Engineer: The target is a bacterial DUF4242 domain-containing protein. Its site spans two helices, a strand and nearby loops.

Target sequence: MPRYVVERDLPDAGKLSSSDLQGISQKSCDVLEQLGPKVQWVESYVTDDKVYCVYISPDETLIRKHAELGEFPVTSIKEVKTIIDPTTAE

Starting antibody Fv: VH: EVQLVESGGGLVQPKGSLKLSCAASGFTFDDLGQNWVRQAPGKGLEWVARINDPAKYPATYYADSVKDRFTISRDDSQSMLYLQMNNLKTEDTAMYYCVRLKFDEDDGGTYSLHKYWGQGTLVTVSA VL: DIQMTQSTSSLSASLGDRVTISCRASQDIVIFLNWYQQKPDGTVKVLIYYISTLASGVPSRFSGSGSGTDYSLTISNLEQEDIATYFCQQTFAFPWTFGGGTKLEIK

In silico complex, binder last:
């Protein structure tokens, strides 16, 4: 099943408190429950002014619906074609 | 250019019924979420109802004040959004706006969030 | 339900002024605060998403700030076309709710 990386521009994202991040995460989980088990949130990387979210989903449509239902910021959605790590060099 | 045009408002007596329509043009009409928002005379904005894609993730949401009296529906083949209003009350007197959220892809492959609003259609419930 | 309060219902200012409109949420809404402009003819458009992100086509004299429960919209260098009523909105939790509005008038 395809993976997607979602880029979200969010000024001062790196300054969000633990309770802010908990609230965002709960909202995301609530939306995912509405969408059903076909879309899975893997993890997100919070940086100074951007958040990069990884999902497993049958297509991009579910990723767009997640953002629409939760009104989450979206800058780009990219399908992961392959994953590499140090073992790829072997 | 994106346009949302509401119609179907008018004068109706309490306990009467009315069906509002919202026609969309200027973009591909697909599985976007669509809303009704109302404004009573001299009052603020109140969200009324939301409908998701009926084919993939059918869900409708209603404000408590209209639940079981109003029904939101859509016809994507005609780019239409509807609000069936039954058992109308004087409190339902308001300007009704069609509101749509869309993530548009800009040049260069980035997305921008847009909330489009129609001009509104007036519903007056008066004995 | 999350209540959104705009304590100032109307505000008068002069052309060229800097104006700040306040909005308070009944609980922390994190980043999920939008601002809307309603012109006298009734047309509504979004000005700001997520506290501070300007919507497409909105002049840079508009800015937003705030966190937690307290938010503000600032208009620098007020222009005639800025005569409108301004609403805040939270989208953190269902149902989505709006502030009561602040009507801005030019002296």

Analyst: The structures and outcomes here are all computed, with no experimental check. Numbering is sequential along each chain. Binder residues carry HC or LC, for heavy or light chain, and unprefixed residues are the target's. Each step edits the parent, the best design so far.

Engineer: What happens with HC L32K and LC Y50I?

Analyst: The leucine grazes K65 and E68, while the tyrosine covers E71, F72 and P73 and hydrogen-bonds to their backbone. The pair ranks far worse and is dropped. No reliable pose emerges, so the cause is unclear.

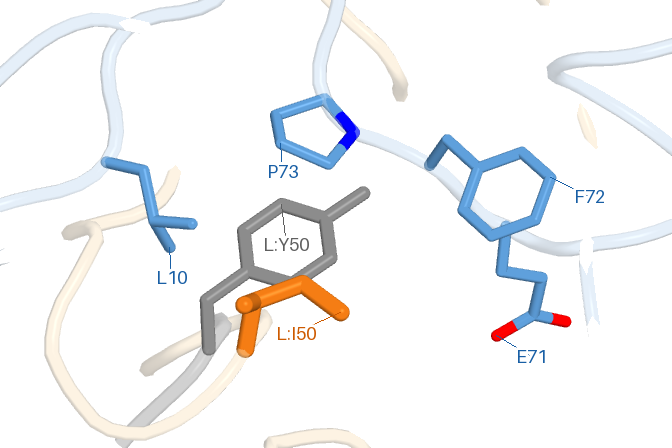
LC Y50I near E71, F72 and P73, with the old side chain gray, the new orange and target residues blue. These views use one predicted model apiece and draw its polar contacts as dashes; the description keeps to bonds found in a majority of the models.

Engineer: And HC G108S with LC F32W?

Analyst: The glycine has no stable contact; the phenylalanine rests on I24, K27 and F72. This ranks better and becomes the parent. Tryptophan keeps those contacts and hydrogen-bonds to the G70 and E71 backbone. Serine stays unengaged, so the indole NH plausibly helps, though neither edit is isolated.

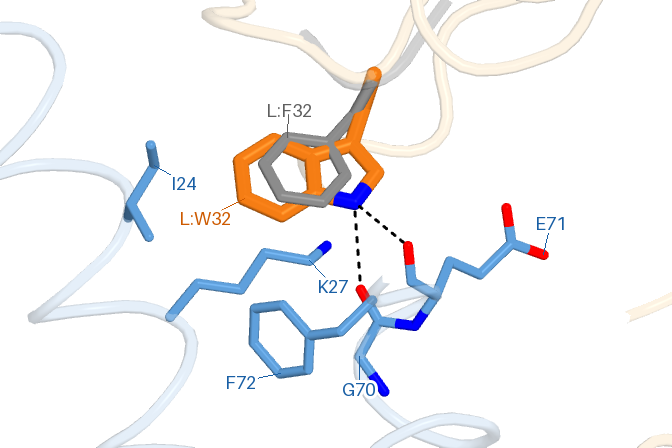
LC F32W among I24, K27, G70, E71 and F72.

Engineer: What about HC F103Y/S112N?

Analyst: The phenylalanine lies against A67 and V74, and the serine has no steady partner. The ranking holds level, so the parent stays. Tyrosine meets E68, V74 and the F72 backbone, perhaps merely trading contacts.

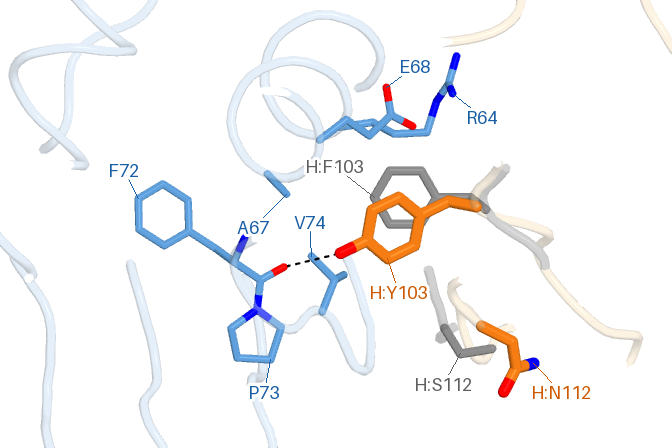
HC F103Y/S112N with A67, E68, F72 and V74.

Engineer: HC L32V with LC Y50I?

Analyst: The leucine touches E68, and the tyrosine covers E71 through P73. This ranks about the same and is not kept. Valine reaches K65, E68 and L69, while isoleucine retains only P73. That suggests lysine drove the earlier setback, although the parent has changed.

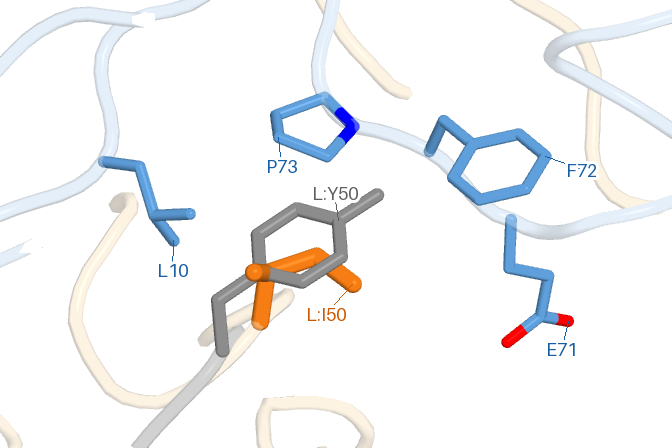
LC Y50I beside E71, F72 and P73.

Engineer: How does LC V30N/T91R fare?

Analyst: The valine sits on D20 and I24; the threonine hydrogen-bonds to K27 and E71. It ranks far lower and is discarded. Without a dependable pose, crowding by arginine and lost nonpolar contact are only guesses.

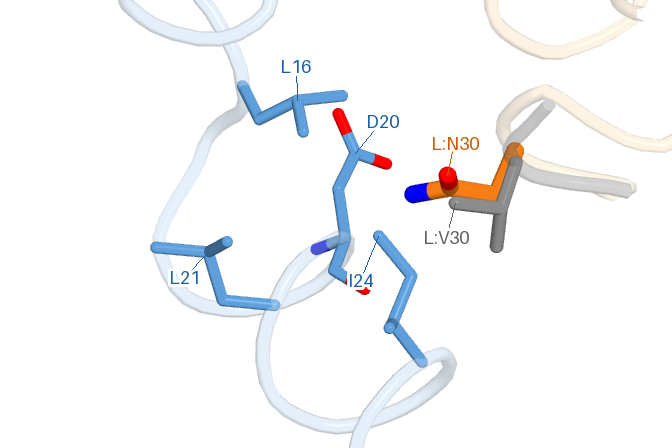
LC V30N, laid onto the parent's pose, near D20 and I24.

Engineer: And LC I31V/W32F/A93L?

Analyst: The isoleucine touches L10 and P73, the tryptophan bonds to G70 and E71, and the alanine brushes K27. The set is predicted to weaken binding and is dropped. Valine loses P73, leucine finds no partner, and phenylalanine cannot make the backbone bonds, a likely part of the cost.

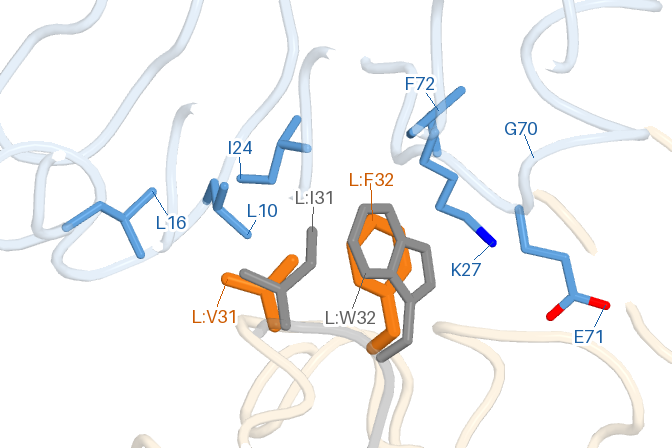
LC I31V/W32F with L10, K27, G70, E71 and F72.

Engineer: What of HC A55I/K56V?

Analyst: Neither old residue holds the target steadily. The pair ranks higher and is carried forward. Valine settles against K65, while isoleucine stays free. Removing a positive charge near that lysine may help.

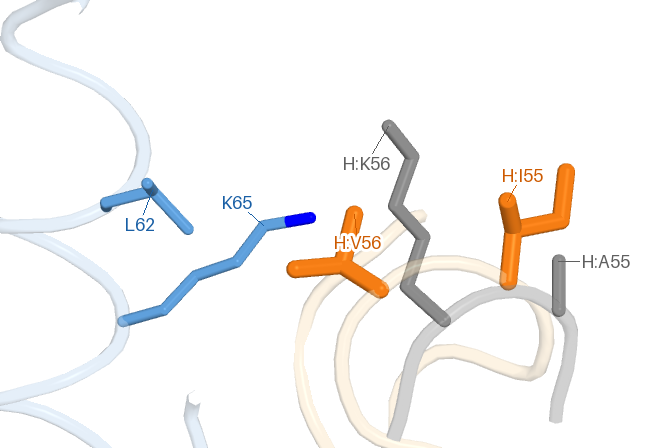
HC A55I/K56V near L62 and K65.

Engineer: HC G33L alone?

Analyst: The glycine makes a backbone hydrogen bond to E68. The ranking is essentially unchanged, and the parent stands. Leucine covers E68 and L69, but HC R50 loses its salt bridge to E68, possibly cancelling the gain.

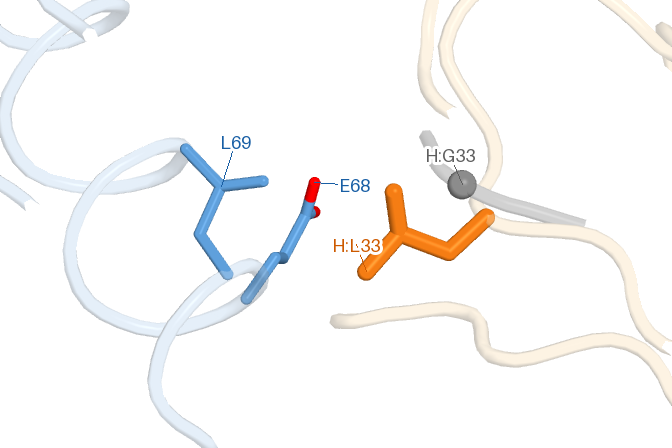
HC G33L beside E68 and L69.

Engineer: And LC V30I?

Analyst: The valine contacts D20 and I24. This edit is predicted to strengthen binding and joins the parent. Isoleucine also reaches G23, so its extra carbon probably fits the helix surface more fully.

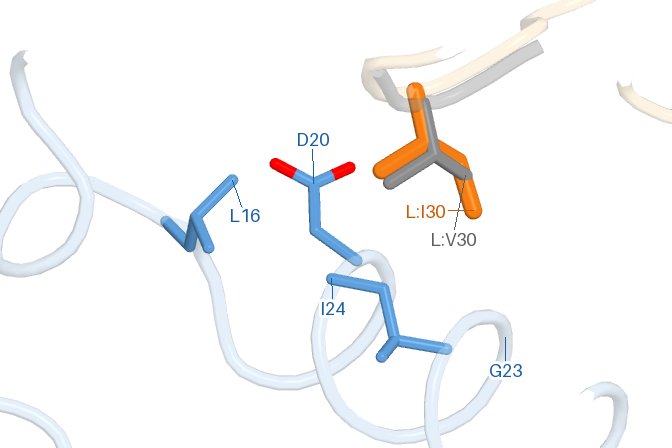
LC V30I with D20, G23 and I24.

Engineer: What does HC G33L do on this parent?

Analyst: The glycine still bonds to E68. The result is again level and is not kept. Leucine gains E68 and L69 while the same salt bridge goes, apparently the same trade.

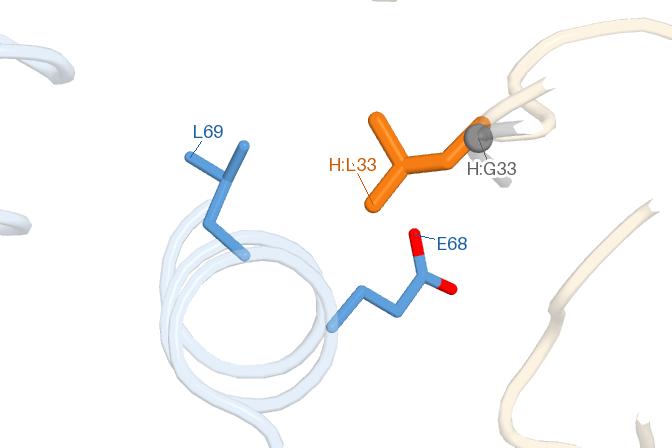
HC G33L near E68 and L69.

Engineer: HC T110L/S112I with LC D28E?

Analyst: The threonine and serine skim T75 and V74, and the aspartate sits near D20. The rank hardly moves, so the parent remains. Leucine leans on T75, isoleucine is unengaged, and glutamate presumably preserves the repulsion with D20.

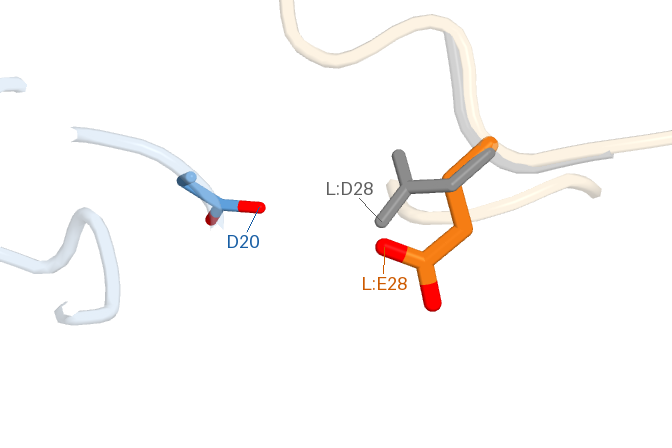
LC D28E beside D20.

Engineer: How about HC L32R/S112N?

Analyst: The leucine rests on E68, and the serine grazes V74. This ranks far worse and is rejected. Arginine forms a salt bridge with E68, so the contacts don't explain it. Since the asparagine was tolerated earlier and lysine also accompanied a steep fall, a long cation at HC 32 seems unwelcome.

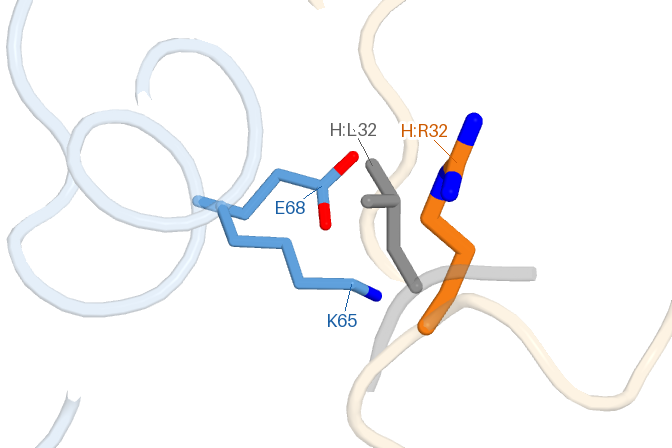
HC L32R with K65 and E68.

Engineer: And HC N52D?

Analyst: The asparagine just reaches L69. It ties with the parent, which stays. Aspartate pairs with K65, but sits near E68, and HC D53 loses its own K65 bridge, so the effects may cancel.

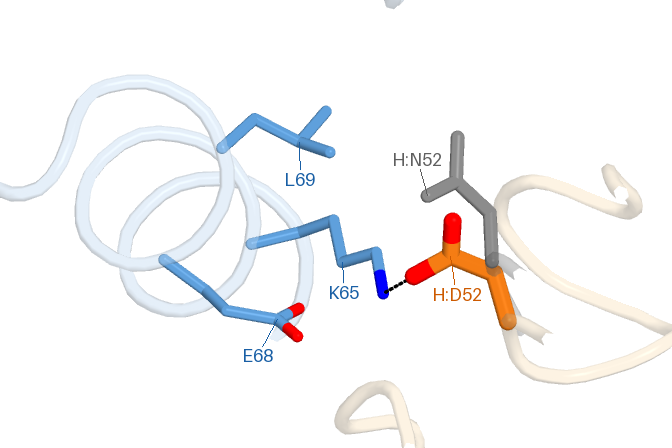
HC N52D among K65, E68 and L69.

Engineer: HC D31L/Y57R with LC Y50R?

Analyst: HC D31 bonds to K65, HC Y57 touches Q34, and LC Y50 covers E71 through P73. This ranks similarly and is set aside. Leucine disengages, HC R57 makes a backbone bond with Q34, and LC R50 keeps only P73. New hydrogen bonds elsewhere, to Q34 and E71, may compensate.

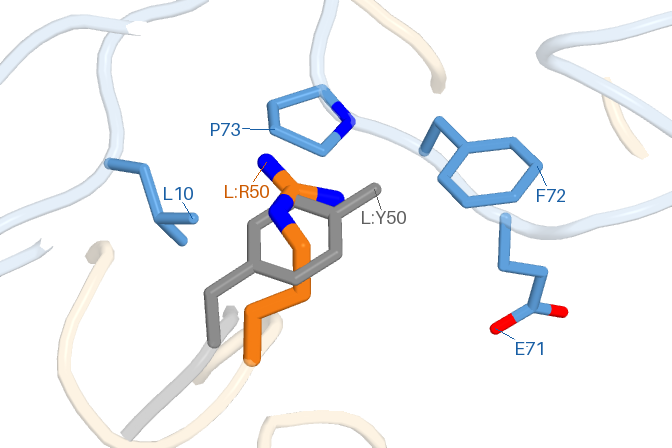
LC Y50R near E71, F72 and P73.

Engineer: What about HC S112P with LC W96Y?

Analyst: The serine brushes V74, and the tryptophan lies on E71. Neither rank nor parent changes. Proline stays peripheral and tyrosine keeps E71, suggesting either aromatic ring serves.

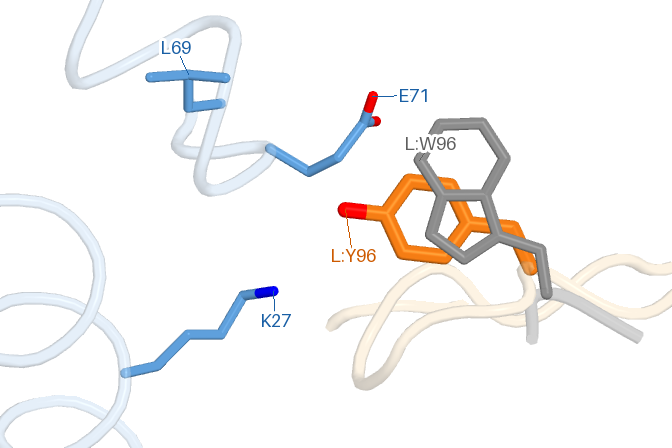
LC W96Y with K27, L69 and E71.

Engineer: And HC Y111K with LC I30S/S52N?

Analyst: The tyrosine lies along V74 to S76, bonding to E60 and the T75 backbone. The isoleucine covers D20, G23 and I24, and the serine skims P11. The set ranks far lower and is dropped. Lysine pairs with E60 but leaves the strand and approaches positive R64. LC S30 and LC N52 bond to the backbone of D20 and P11, respectively. Lost packing probably outweighs these polar gains.

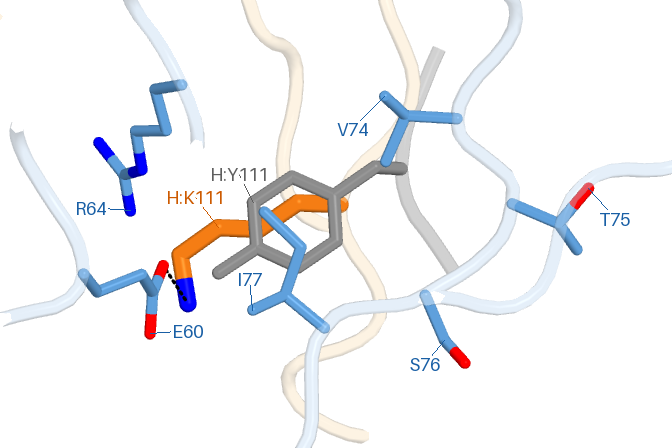
HC Y111K with E60, R64 and V74 through I77.

Engineer: HC G33L/K102T/T110R?

Analyst: The glycine bonds to E68, the lysine has no lasting contact, and the threonine grazes T75. This ranks better and becomes the parent. Leucine covers E68 and L69, while the other two edits add no contact. Leucine alone made no difference, so its companions or the combination seem to matter, for reasons the contacts leave unclear.

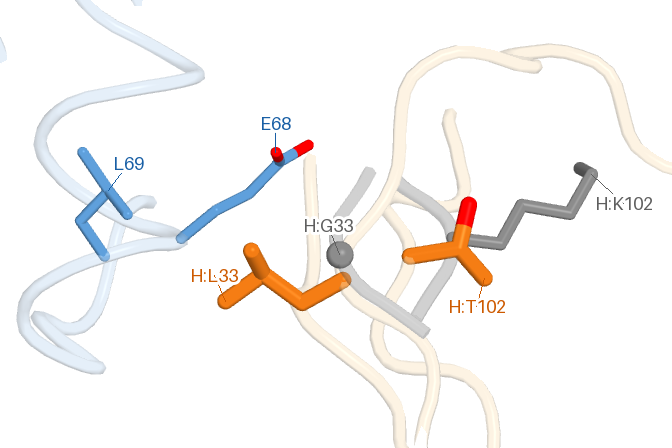
HC G33L/K102T with E68 and L69.

Engineer: HC D106N/S112P with LC W96Y?

Analyst: Here the aspartate and tryptophan lack steady partners, and the serine skims V74. The ranking is about equal, and the parent is retained. Tyrosine meets E71 as LC T91 loses its hydrogen bond there, perhaps an even exchange.

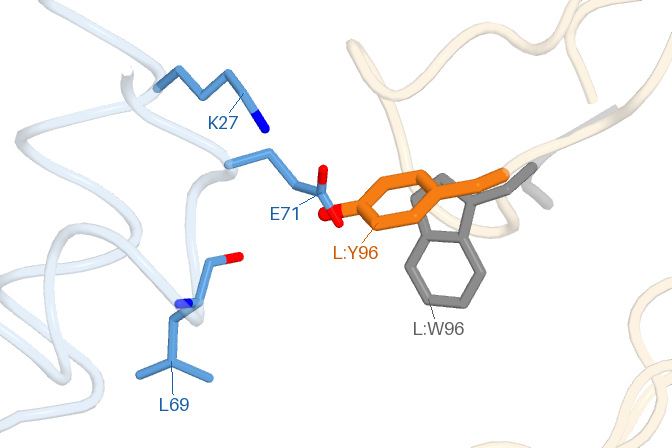
LC W96Y near K27, L69 and E71.

Engineer: Which design is best overall?

Analyst: The one carrying HC G33L/A55I/K56V/K102T/G108S/T110R and LC V30I/F32W, which ranks far better than the start.

Its sequence: VH: EVQLVESGGGLVQPKGSLKLSCAASGFTFDDLLQNWVRQAPGKGLEWVARINDPIVYPATYYADSVKDRFTISRDDSQSMLYLQMNNLKTEDTAMYYCVRLTFDEDDSGRYSLHKYWGQGTLVTVSA VL: DIQMTQSTSSLSASLGDRVTISCRASQDIIIWLNWYQQKPDGTVKVLIYYISTLASGVPSRFSGSGSGTDYSLTISNLEQEDIATYFCQQTFAFPWTFGGGTKLEIK

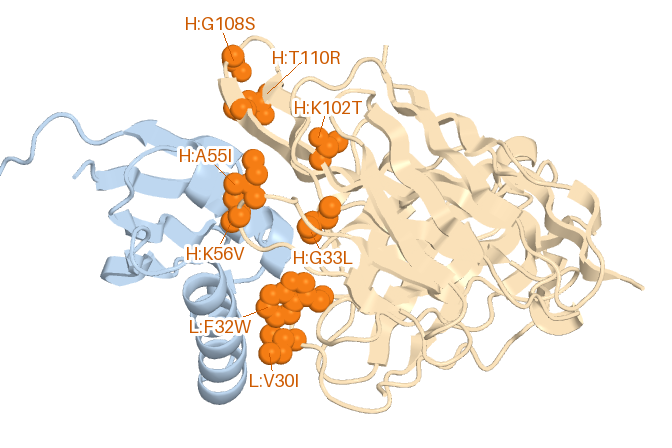
The final complex, target pale blue and binder pale orange, with changed side chains as orange spheres.

Engineer: So what does this target want from a binder?

Analyst: The predictions favor nonpolar packing supported by hydrogen bonds to the target's backbone. That means isoleucine at LC 30 against G23 and I24, tryptophan at LC 32 reaching G70 and E71, and tyrosine at HC 111 along the T75 strand. Only the isoleucine's benefit is isolated by a single edit.

Around the R64 to L69 stretch of helix, the best model places hydrophobic HC L33, HC V56 and HC F103. HC D31 and HC D53 pair with K65, while HC K115 and LC T91 hold E71. LC 50, LC 96 and HC 112 appear more tolerant.

The predictions argue against lysine or arginine at HC 32 and, less separably, against small polar residues at LC 30, arginine at LC 91 and lysine at HC 111. A new salt bridge is not enough to make a design rank higher.